Interviewer: What makes this site chemically awkward for a binder?

Designer: It asks for two things at once. One helix of the target is crowded with acidic side chains, yet a phenylalanine and an isoleucine sit among them. Beside it runs a strand offering methionines, a histidine and a valine, and a loop adds an arginine. A binder has to answer negative charge and bury greasy surface within a few turns of helix.

Interviewer: The target is a putative S-adenosylmethionine-dependent methyltransferase from unclassified Paracoccaceae, perhaps one domain of it. Its sequence is: MTNHLNLPETAEHGSDERMFAPYAERNKTPIFDVLSEVFPENADVLEIASGTGQHCVHFAAQRPDWSWQPSEIDPQRIKSINAYQDTSQLPNLRSAITVDISRSDWSETVNGHGAIFLSNLLHLVPDATVNSFIQGAAKVLNHNGILAIYGPFMRGGDLTSEGDAEFHATLQIQDPEIGYKDDFDIIDLIENCWLEMMHVIEMPANNLFLIARKP
The binder is a 91-residue minibinder, and its starting sequence is: MSRDEEMQAMADIAEQLYEYLEKKSPEAAKFIKAFYKVMARVYKAFQKNNDDDDDDDDDESKKLSDKLFRVGKTIYRIFMRKFVEEMEKLQ

In silico complex, binder last:
């Protein structure tokens, strides 16, 4: 069952390609509460690594004034996102596009956006991909645009709960280049990319929300 | 001023300004509290690295010291920017 932490589940119909991740269901409300406060009215949102599509359908339903552009690299997850989009009939939720933030030129593959949201990804990619993401985000964001990053982080080099230490260790065994990133490093990188930090917010399950603005 | 002295001053100033704002307006202080806490944690990590005195010139300790000093200046700049913004709102 733990192998389904981000694992999609088909729960409803044989032809239904909607996947389900329990963590996305648990965190959608606290995530939305922050996004609702920091994203502007009529936000044009690009979501990086939308996963199953559970977040994007929920957020687009809650804010009909937002335009939501989900993205993924995995074809199965793209199908899941599009299935959520199709069944929801939400005019403000767009179909998924492919965005690979590991490419140094990923920002050239999308239009400018007023907001960028990324959740639960940075611990699953190498440092080079984190660097590519933040650099590209600074290019994609319009003036006054908002970057919102949610997920688990080290706190000044420390893994501050037993669960975080265990998960980080599991990731390191699989690939020594992935694992929890340090909040100091991400904050420093954001500022060095000419984005201005706005908030660092403690979230349930010992996660952080890092919010920055393009001046 | 040495690196140690500069880090101490930044941490001390951030603490004094946070405490001042917290007394003046607890609501405004909550917008900068996280950055004050990050500054305090960077300073503590910087002190610990310097206090773990192995009297050889360990490249890893020097790299960590350099990183913590650079990050400390970044965090202090963020804190000061946010503090000024909150003070301006109280005008």
């Amino acid at each position: 069952m733990t192998n389904h932490l981000n694992l999609p589940e088909t729960a409803e119909h044989g032809s239904d390609e909607r996947m389900f991740a329990p963590y996305a269901e648990r965190n959608k409300t606290p995530i939305f509460d922050v996004l609702s406060e920091v994203f502007p009215e009529n936000a044009d949102v690009l979501e990086i690594a939308s996963g199953t599509g559970q977040h994007c359908v929920h957020f687009a339903a809650q804010r009909p004034d937002w335009s939501w552009q989900p993205s993924e690299i995995d074809p199965q997850r793209i199908k899941s996102i599009n299935a959520y989009q199709d069944t929801s009939q939400l005019p403000n939720l767009r179909s998924a596009i492919t965005v690979d933030i590991s490419r140094s030129d990923w920002s050239e593959t999308v239009n400018g956006h007023g907001a960028i949201f990324l959740s639960n990804l940075l611990h699953l990619v190498p440092d080079a991909t984190v660097n590519s993401f933040i650099q590209g985000a600074a290019k994609v964001l319009n003036h006054n645009g908002i970057l919102a990053i949610y997920g688990p982080f080290m706190r000044g080099g420390d893994l501050t709960s037993e669960g975080d230490a265990e998960f980080h260790a599991t990731l390191q065994i699989q690939d020594p280049e992935i694992g929890y990133k340090d909040d100091f490093d991400i904050i420093d990188l954001i500022e060095n990319c000419w984005l201005e930090m706005m908030h660092v917010i403690e979230m349930p399950a010992n996660n952080l929300f890092l919010i920055a603005r393009k001046p | 001023m040495s690196r140690d002295e500069e880090m101490q001053a930044m941490a001390d100033i951030a603490e004094q300004l946070y405490e001042y704002l917290e007394k003046k307006s607890p609501e405004a202080a909550k917008f900068i509290k996280a950055f004050y806490k990050v500054m305090a944690r960077v300073y503590k990590a910087f002190q610990k690295n310097n206090d773990d005195d192995d009297d050889d010139d360990d490249d890893e300790s020097k790299k960590l010291s350099d990183k913590l000093f650079r990050v400390g200046k970044t965090i202090y700049r963020i804190f000061m920017r946010k503090f000024v913004e909150e003070m301006e709102k109280l005008q």

Designer: Everything we discuss, poses and outcomes alike, comes out of computation; nothing here has been measured. In the starting model, two binder helices do the work. Helix 2 brings Ala34, Phe35, Val38, Arg41 and Val42 to the target's Phe184 and its strand. Helix 3 lines up Lys67, Arg70, Arg77 and Arg81 with the acidic residues, with Leu68, Val71, Ile75 and Ile78 between them.

Interviewer: Take the first variant: alanine in place of Val42 on helix 2, and aspartate in place of Arg70 on helix 3. What happens?

Designer: Together the mutations are predicted to be strongly deleterious, so the starting design stays the best design so far. Val42 packs against the target's Phe184, and alanine loses that contact. Arg70 forms a salt bridge with the target's Asp188, while aspartate scarcely meets it. Placing an acid near an acid probably hurts, but the whole pose also shifts, and the pair can't be separated here.

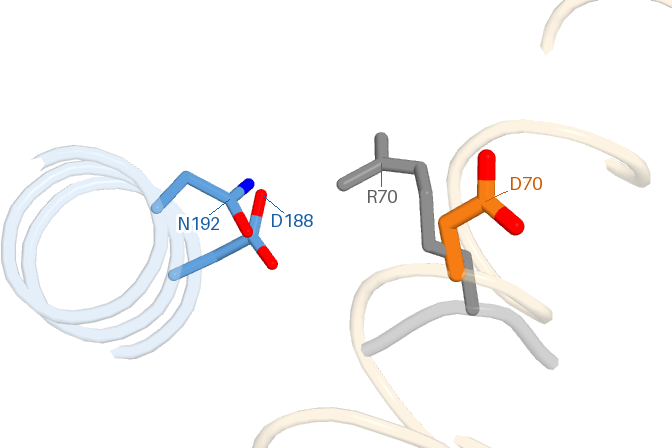
Arg70 (gray) and the aspartate that replaces it (orange), with the target's Asp188 and Asn192 in blue. Each close-up shows one of several predicted models, with close polar atoms joined by dashes; the text counts only contacts that most of the models share.

Interviewer: Next, phenylalanine in place of Val38, also on helix 2.

Designer: Computed binding goes up, and this variant becomes the best design so far. Val38 touches only the target's Phe184. Phenylalanine still packs there and also reaches Asp183, Ile187 and Val200. The likely reason is size: a larger nonpolar side chain covers more of the greasy surface.

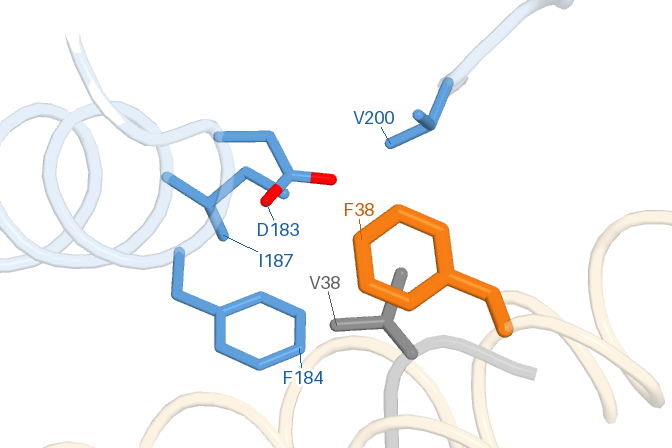
Phenylalanine in place of Val38, near the target's Asp183, Phe184, Ile187 and Val200.

Interviewer: Back to helix 3: asparagine in place of Arg70, this time alone.

Designer: That is predicted to be highly deleterious, and the design with Phe38 is kept. The salt bridge to the target's Asp188 disappears, leaving only a glancing contact. Asparagine is polar but uncharged, so it presumably can't replace the attraction between opposite charges.

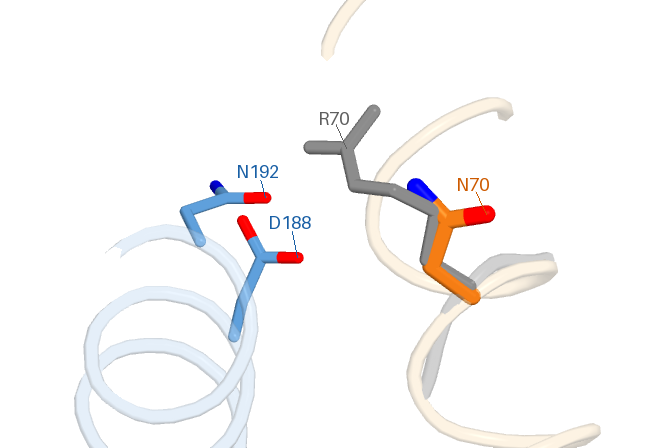
Asparagine in place of Arg70, near the target's Asp188 and Asn192.

Interviewer: Now two mutations: glutamate in place of Phe35 on helix 2, and leucine in place of Lys82 on helix 3.

Designer: The pair is predicted to be beneficial, and both mutations carry forward into the best design so far. Yet the contacts don't explain it. Phe35 packs on the target's His199 and Val200, whereas glutamate only brushes Val200. At position 82, lysine and leucine alike make no more than slight contact with His199. Which mutation helps, or whether both do, stays open.

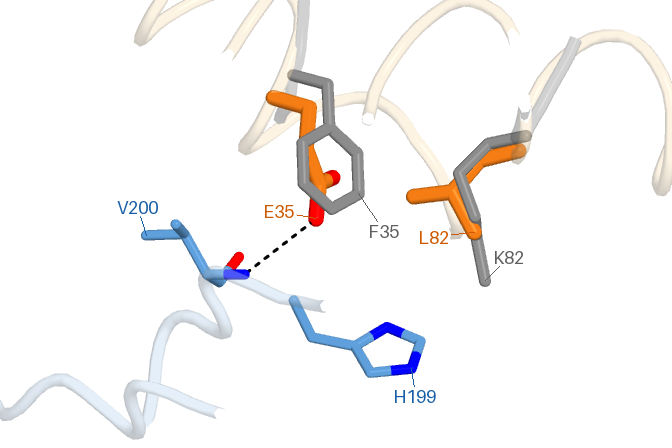
Glutamate in place of Phe35 and leucine in place of Lys82, near the target's His199 and Val200.

Interviewer: What about tyrosine in place of Arg70?

Designer: Computed binding goes down by a wide margin, and the best design so far is unchanged. Arg70 again gives up its salt bridge with Asp188, and the tyrosine finds no lasting partner on the target. An aromatic ring brings bulk but no positive charge, which seems to be what this acidic spot calls for.

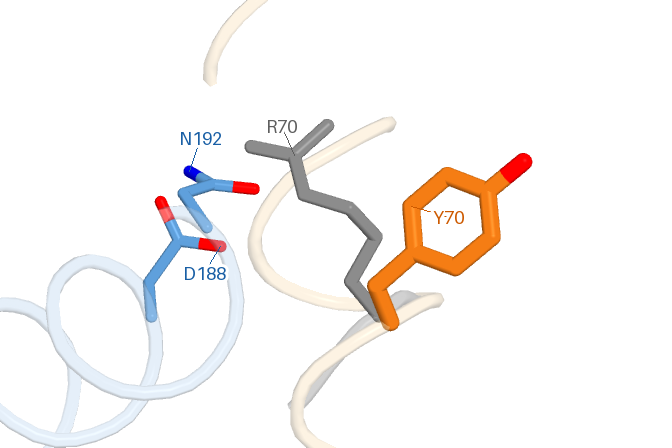
Tyrosine in place of Arg70, near the target's Asp188 and Asn192.

Interviewer: Then a pair on helix 3: isoleucine in place of Lys67, and leucine in place of Ile75.

Designer: This variant is predicted to be much worse, so neither mutation is kept. Lys67 holds a salt bridge with the target's Asp185 and packs on Asp188; isoleucine keeps only the packing. Position 75 has light contact before and after, and the binder's Val71 gains packing on Ile187. The lost charge pairing is the plainest suspect, though the two mutations aren't tested apart.

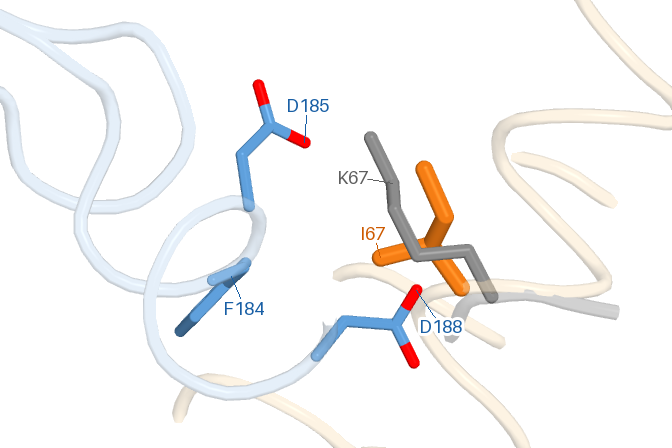
Isoleucine in place of Lys67, near the target's Phe184, Asp185 and Asp188.

Interviewer: Suppose two arginines change: glutamate in place of Arg41 on helix 2, and isoleucine in place of Arg81 on helix 3.

Designer: The prediction is strongly deleterious, and both arginines stay. Arg41 packs on the target's Arg155 and Phe184 and pairs with Asp183; glutamate has just a faint touch on Phe184. Arg81 hydrogen-bonds to the backbone of Met198 and packs on that residue, and isoleucine does neither. Glutamate's charge is wrong for Asp183, but the loss at 81 may matter as much.

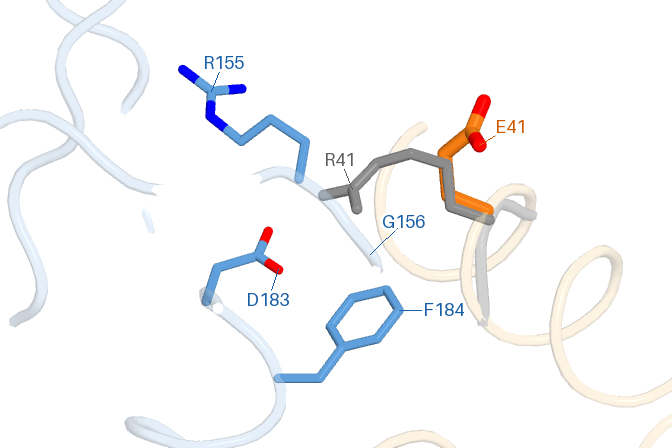
Glutamate in place of Arg41, near the target's Arg155, Gly156, Asp183 and Phe184.

Interviewer: Now a single mutation in the middle of helix 3: asparagine in place of Val71.

Designer: It is predicted to be deleterious, and by a lot; valine remains. Val71 packs on the target's Phe184 and Asp188. Asparagine stays against Phe184 and even hydrogen-bonds to its backbone, but leaves Asp188. Nearby, Lys67 also changes partners, pairing with Asp182 and no longer packing on Asp188. A polar side chain is probably a poor fit beside Phe184, even with a new hydrogen bond.

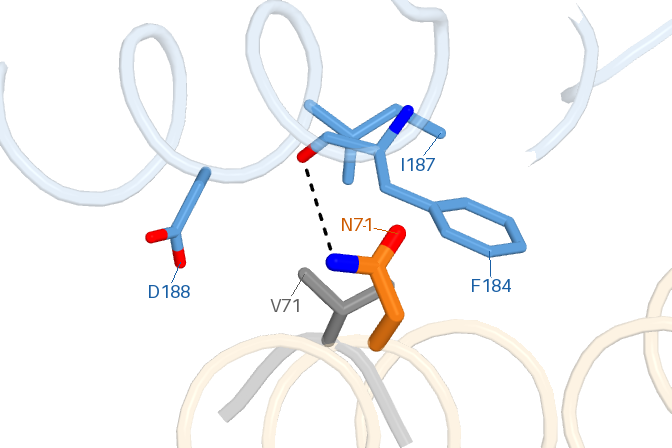
Asparagine in place of Val71, near the target's Phe184, Ile187 and Asp188.

Interviewer: Consider more bulk and a different positive charge: phenylalanine in place of Ala45 on helix 2, with arginine in place of Lys67 on helix 3.

Designer: Computed binding drops sharply, and the best design so far still has Ala45 and Lys67. The contacts would suggest otherwise. Phenylalanine packs on the target's Gly156 and Phe184, where alanine has only a light touch. Arginine keeps the salt bridge with Asp185 and adds packing on Phe184. Nothing in that list accounts for the fall, and neither mutation can be singled out.

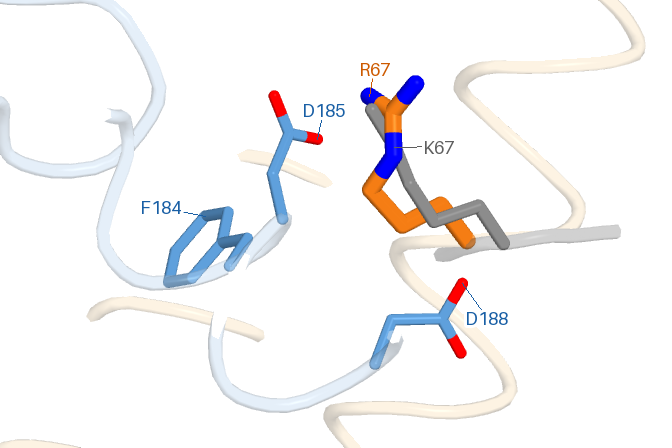
Arginine in place of Lys67, near the target's Phe184, Asp185 and Asp188.

Interviewer: Isoleucine in place of Arg70?

Designer: Predicted to be deleterious, though the drop is less severe than for the other replacements at 70 so far. Arg70 remains. Isoleucine loses the salt bridge with Asp188 but packs on the target's Glu191, while Val71 and Thr74 of the binder gain packing on Ile187. Those nonpolar contacts may soften the loss without making up for the missing charge.

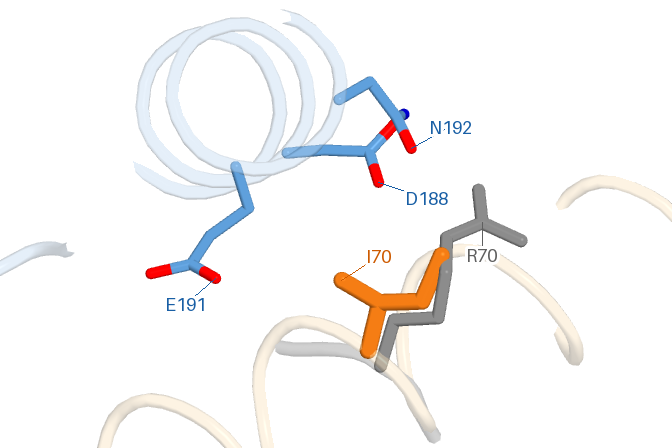
Isoleucine in place of Arg70, near the target's Asp188, Glu191 and Asn192.

Interviewer: Next, histidine in place of Arg41 on helix 2, together with valine in place of Ile78 on helix 3.

Designer: The two are predicted to be beneficial together, and both enter the best design so far. Histidine still packs on the target's Arg155 and Phe184, and a hydrogen bond to Asp183 takes over from arginine's salt bridge. Valine keeps Ile78's packing on Met197 and Met198. Ala45 now packs on Phe184, and Val71 on Ile187. That added packing may contribute, but the gain can't be assigned to either mutation.

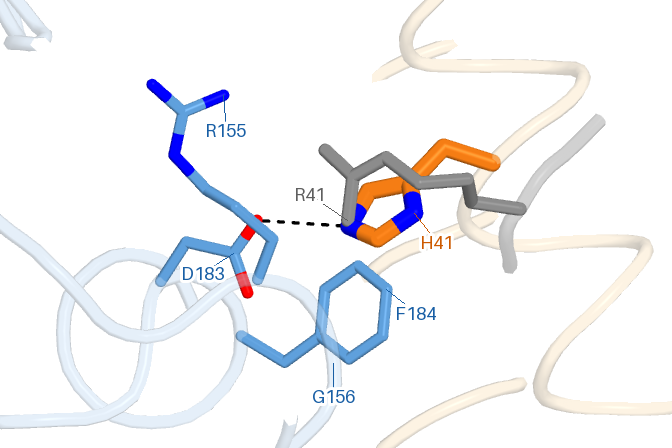
Histidine in place of Arg41, near the target's Arg155, Gly156, Asp183 and Phe184.

Interviewer: And glutamate in place of Asp59, near the start of helix 3?

Designer: It is predicted to be neutral, so the best design so far stands as it was. Neither side chain has a steady contact with the target, and the charge is the same. With no role at the interface, there is little for the swap to alter.

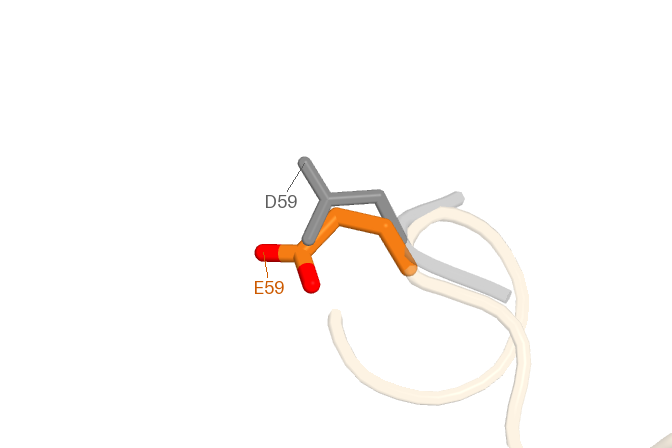
Glutamate in place of Asp59, with no target residue close enough to be drawn.

Interviewer: Two more together: tyrosine in place of Phe38 on helix 2, and glutamine in place of Arg70 on helix 3.

Designer: The combination is predicted to be highly deleterious, and neither is adopted. Tyrosine keeps all of Phe38's packing and adds a hydrogen bond to the target's Asp183. Glutamine, however, loses the salt bridge with Asp188, and the binder's Glu35 loses a hydrogen bond to the backbone of Val200. The uncharged side chain at 70 is a likely cause, given the earlier single swaps there. Tyrosine itself remains unjudged.

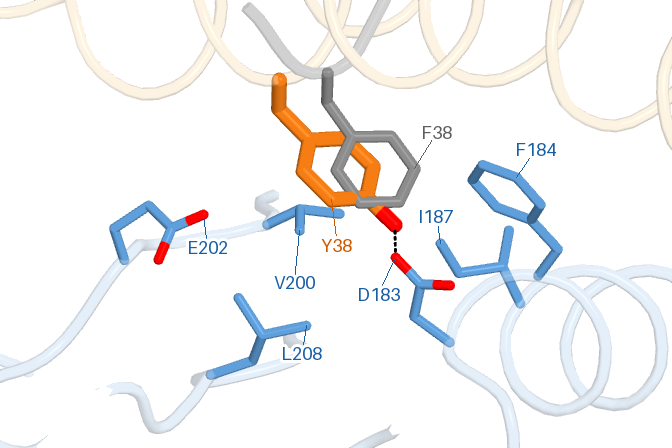
Tyrosine in place of Phe38, near the target's Asp183, Phe184, Ile187, Val200, Glu202 and Leu208.

Interviewer: Threonine in place of His41, on its own?

Designer: A large drop in computed binding, so histidine stays. Threonine still packs on Phe184 but loses Arg155 and the hydrogen bond to Asp183. Ala45 and Val71 also give up their packing on Phe184 and Ile187, while Phe38 picks up Leu208. Threonine is smaller and has no aromatic ring, so it probably fills this corner poorly.

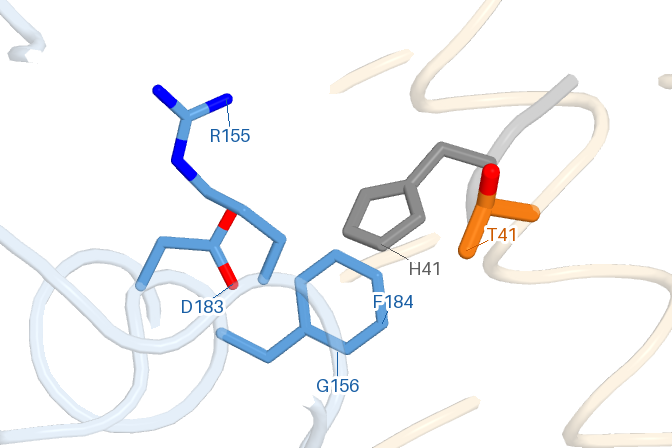
Threonine in place of His41, near the target's Arg155, Gly156, Asp183 and Phe184.

Interviewer: Finally, serine in place of Glu35 and aspartate in place of His41, both on helix 2.

Designer: This variant is predicted to be far worse, and the best design so far keeps Glu35 and His41. Those two hydrogen-bond to the backbone of Val200 and to Asp183 respectively, and His41 also packs on Arg155 and Phe184. The model gives no trustworthy placement for the variant, so its new contacts can't be read. An acid facing Asp183 may well be repelled, but serine's share is unknown.

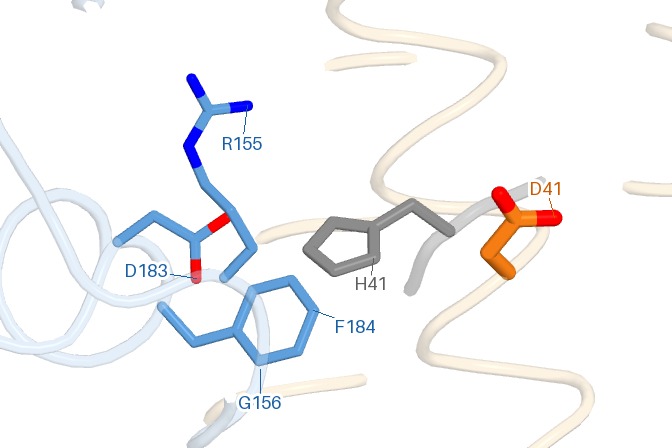
Aspartate in place of His41, laid onto the earlier design's pose, near the target's Arg155, Gly156, Asp183 and Phe184.

Interviewer: So which design ends up on top?

Designer: The one with Glu35, Phe38, His41, Val78 and Leu82. Its computed binding is far above that of the starting design, and its modelled interface is confident. Its sequence is: MSRDEEMQAMADIAEQLYEYLEKKSPEAAKFIKAEYKFMAHVYKAFQKNNDDDDDDDDDESKKLSDKLFRVGKTIYRVFMRLFVEEMEKLQ

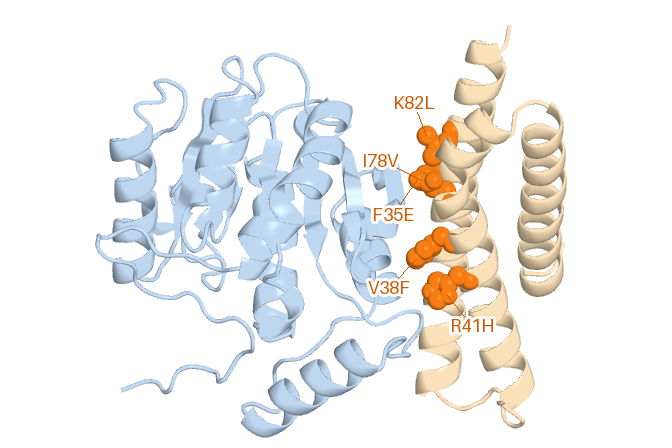
The whole final complex, target in pale blue and binder in pale orange, with the side chains that differ from the start shown as orange spheres.

Interviewer: What, then, does this target want from a binder?

Designer: The predictions favor positive charge on helix 3, facing the acidic helix. Arg70, paired with Asp188, is the clearest case: asparagine, tyrosine and isoleucine each lower computed binding on their own, and aspartate and glutamine do so in company. Lys67, paired with Asp185, also looks worth keeping, though both of its replacements were tested alongside another mutation.

Around Phe184, the predictions favor nonpolar side chains: a large aromatic one at 38, and valine at 71 rather than asparagine. Position 41 suits a side chain that can pack on Arg155 and Phe184 while bonding to Asp183. Histidine does this, threonine falls short, and the acids fare badly in pairs. Toward the strand, Val78 packs on the methionines and Arg81 bonds to the backbone of Met198, though neither position is tested alone. Glu35 is acceptable beside Val200, but its own contribution is unresolved.

What to avoid is an acid facing the target's acids, an uncharged side chain at 70, or a polar one at 71. And extra contacts alone are no guarantee: the variant with phenylalanine at 45 and arginine at 67 gains packing and is still predicted to bind much less well.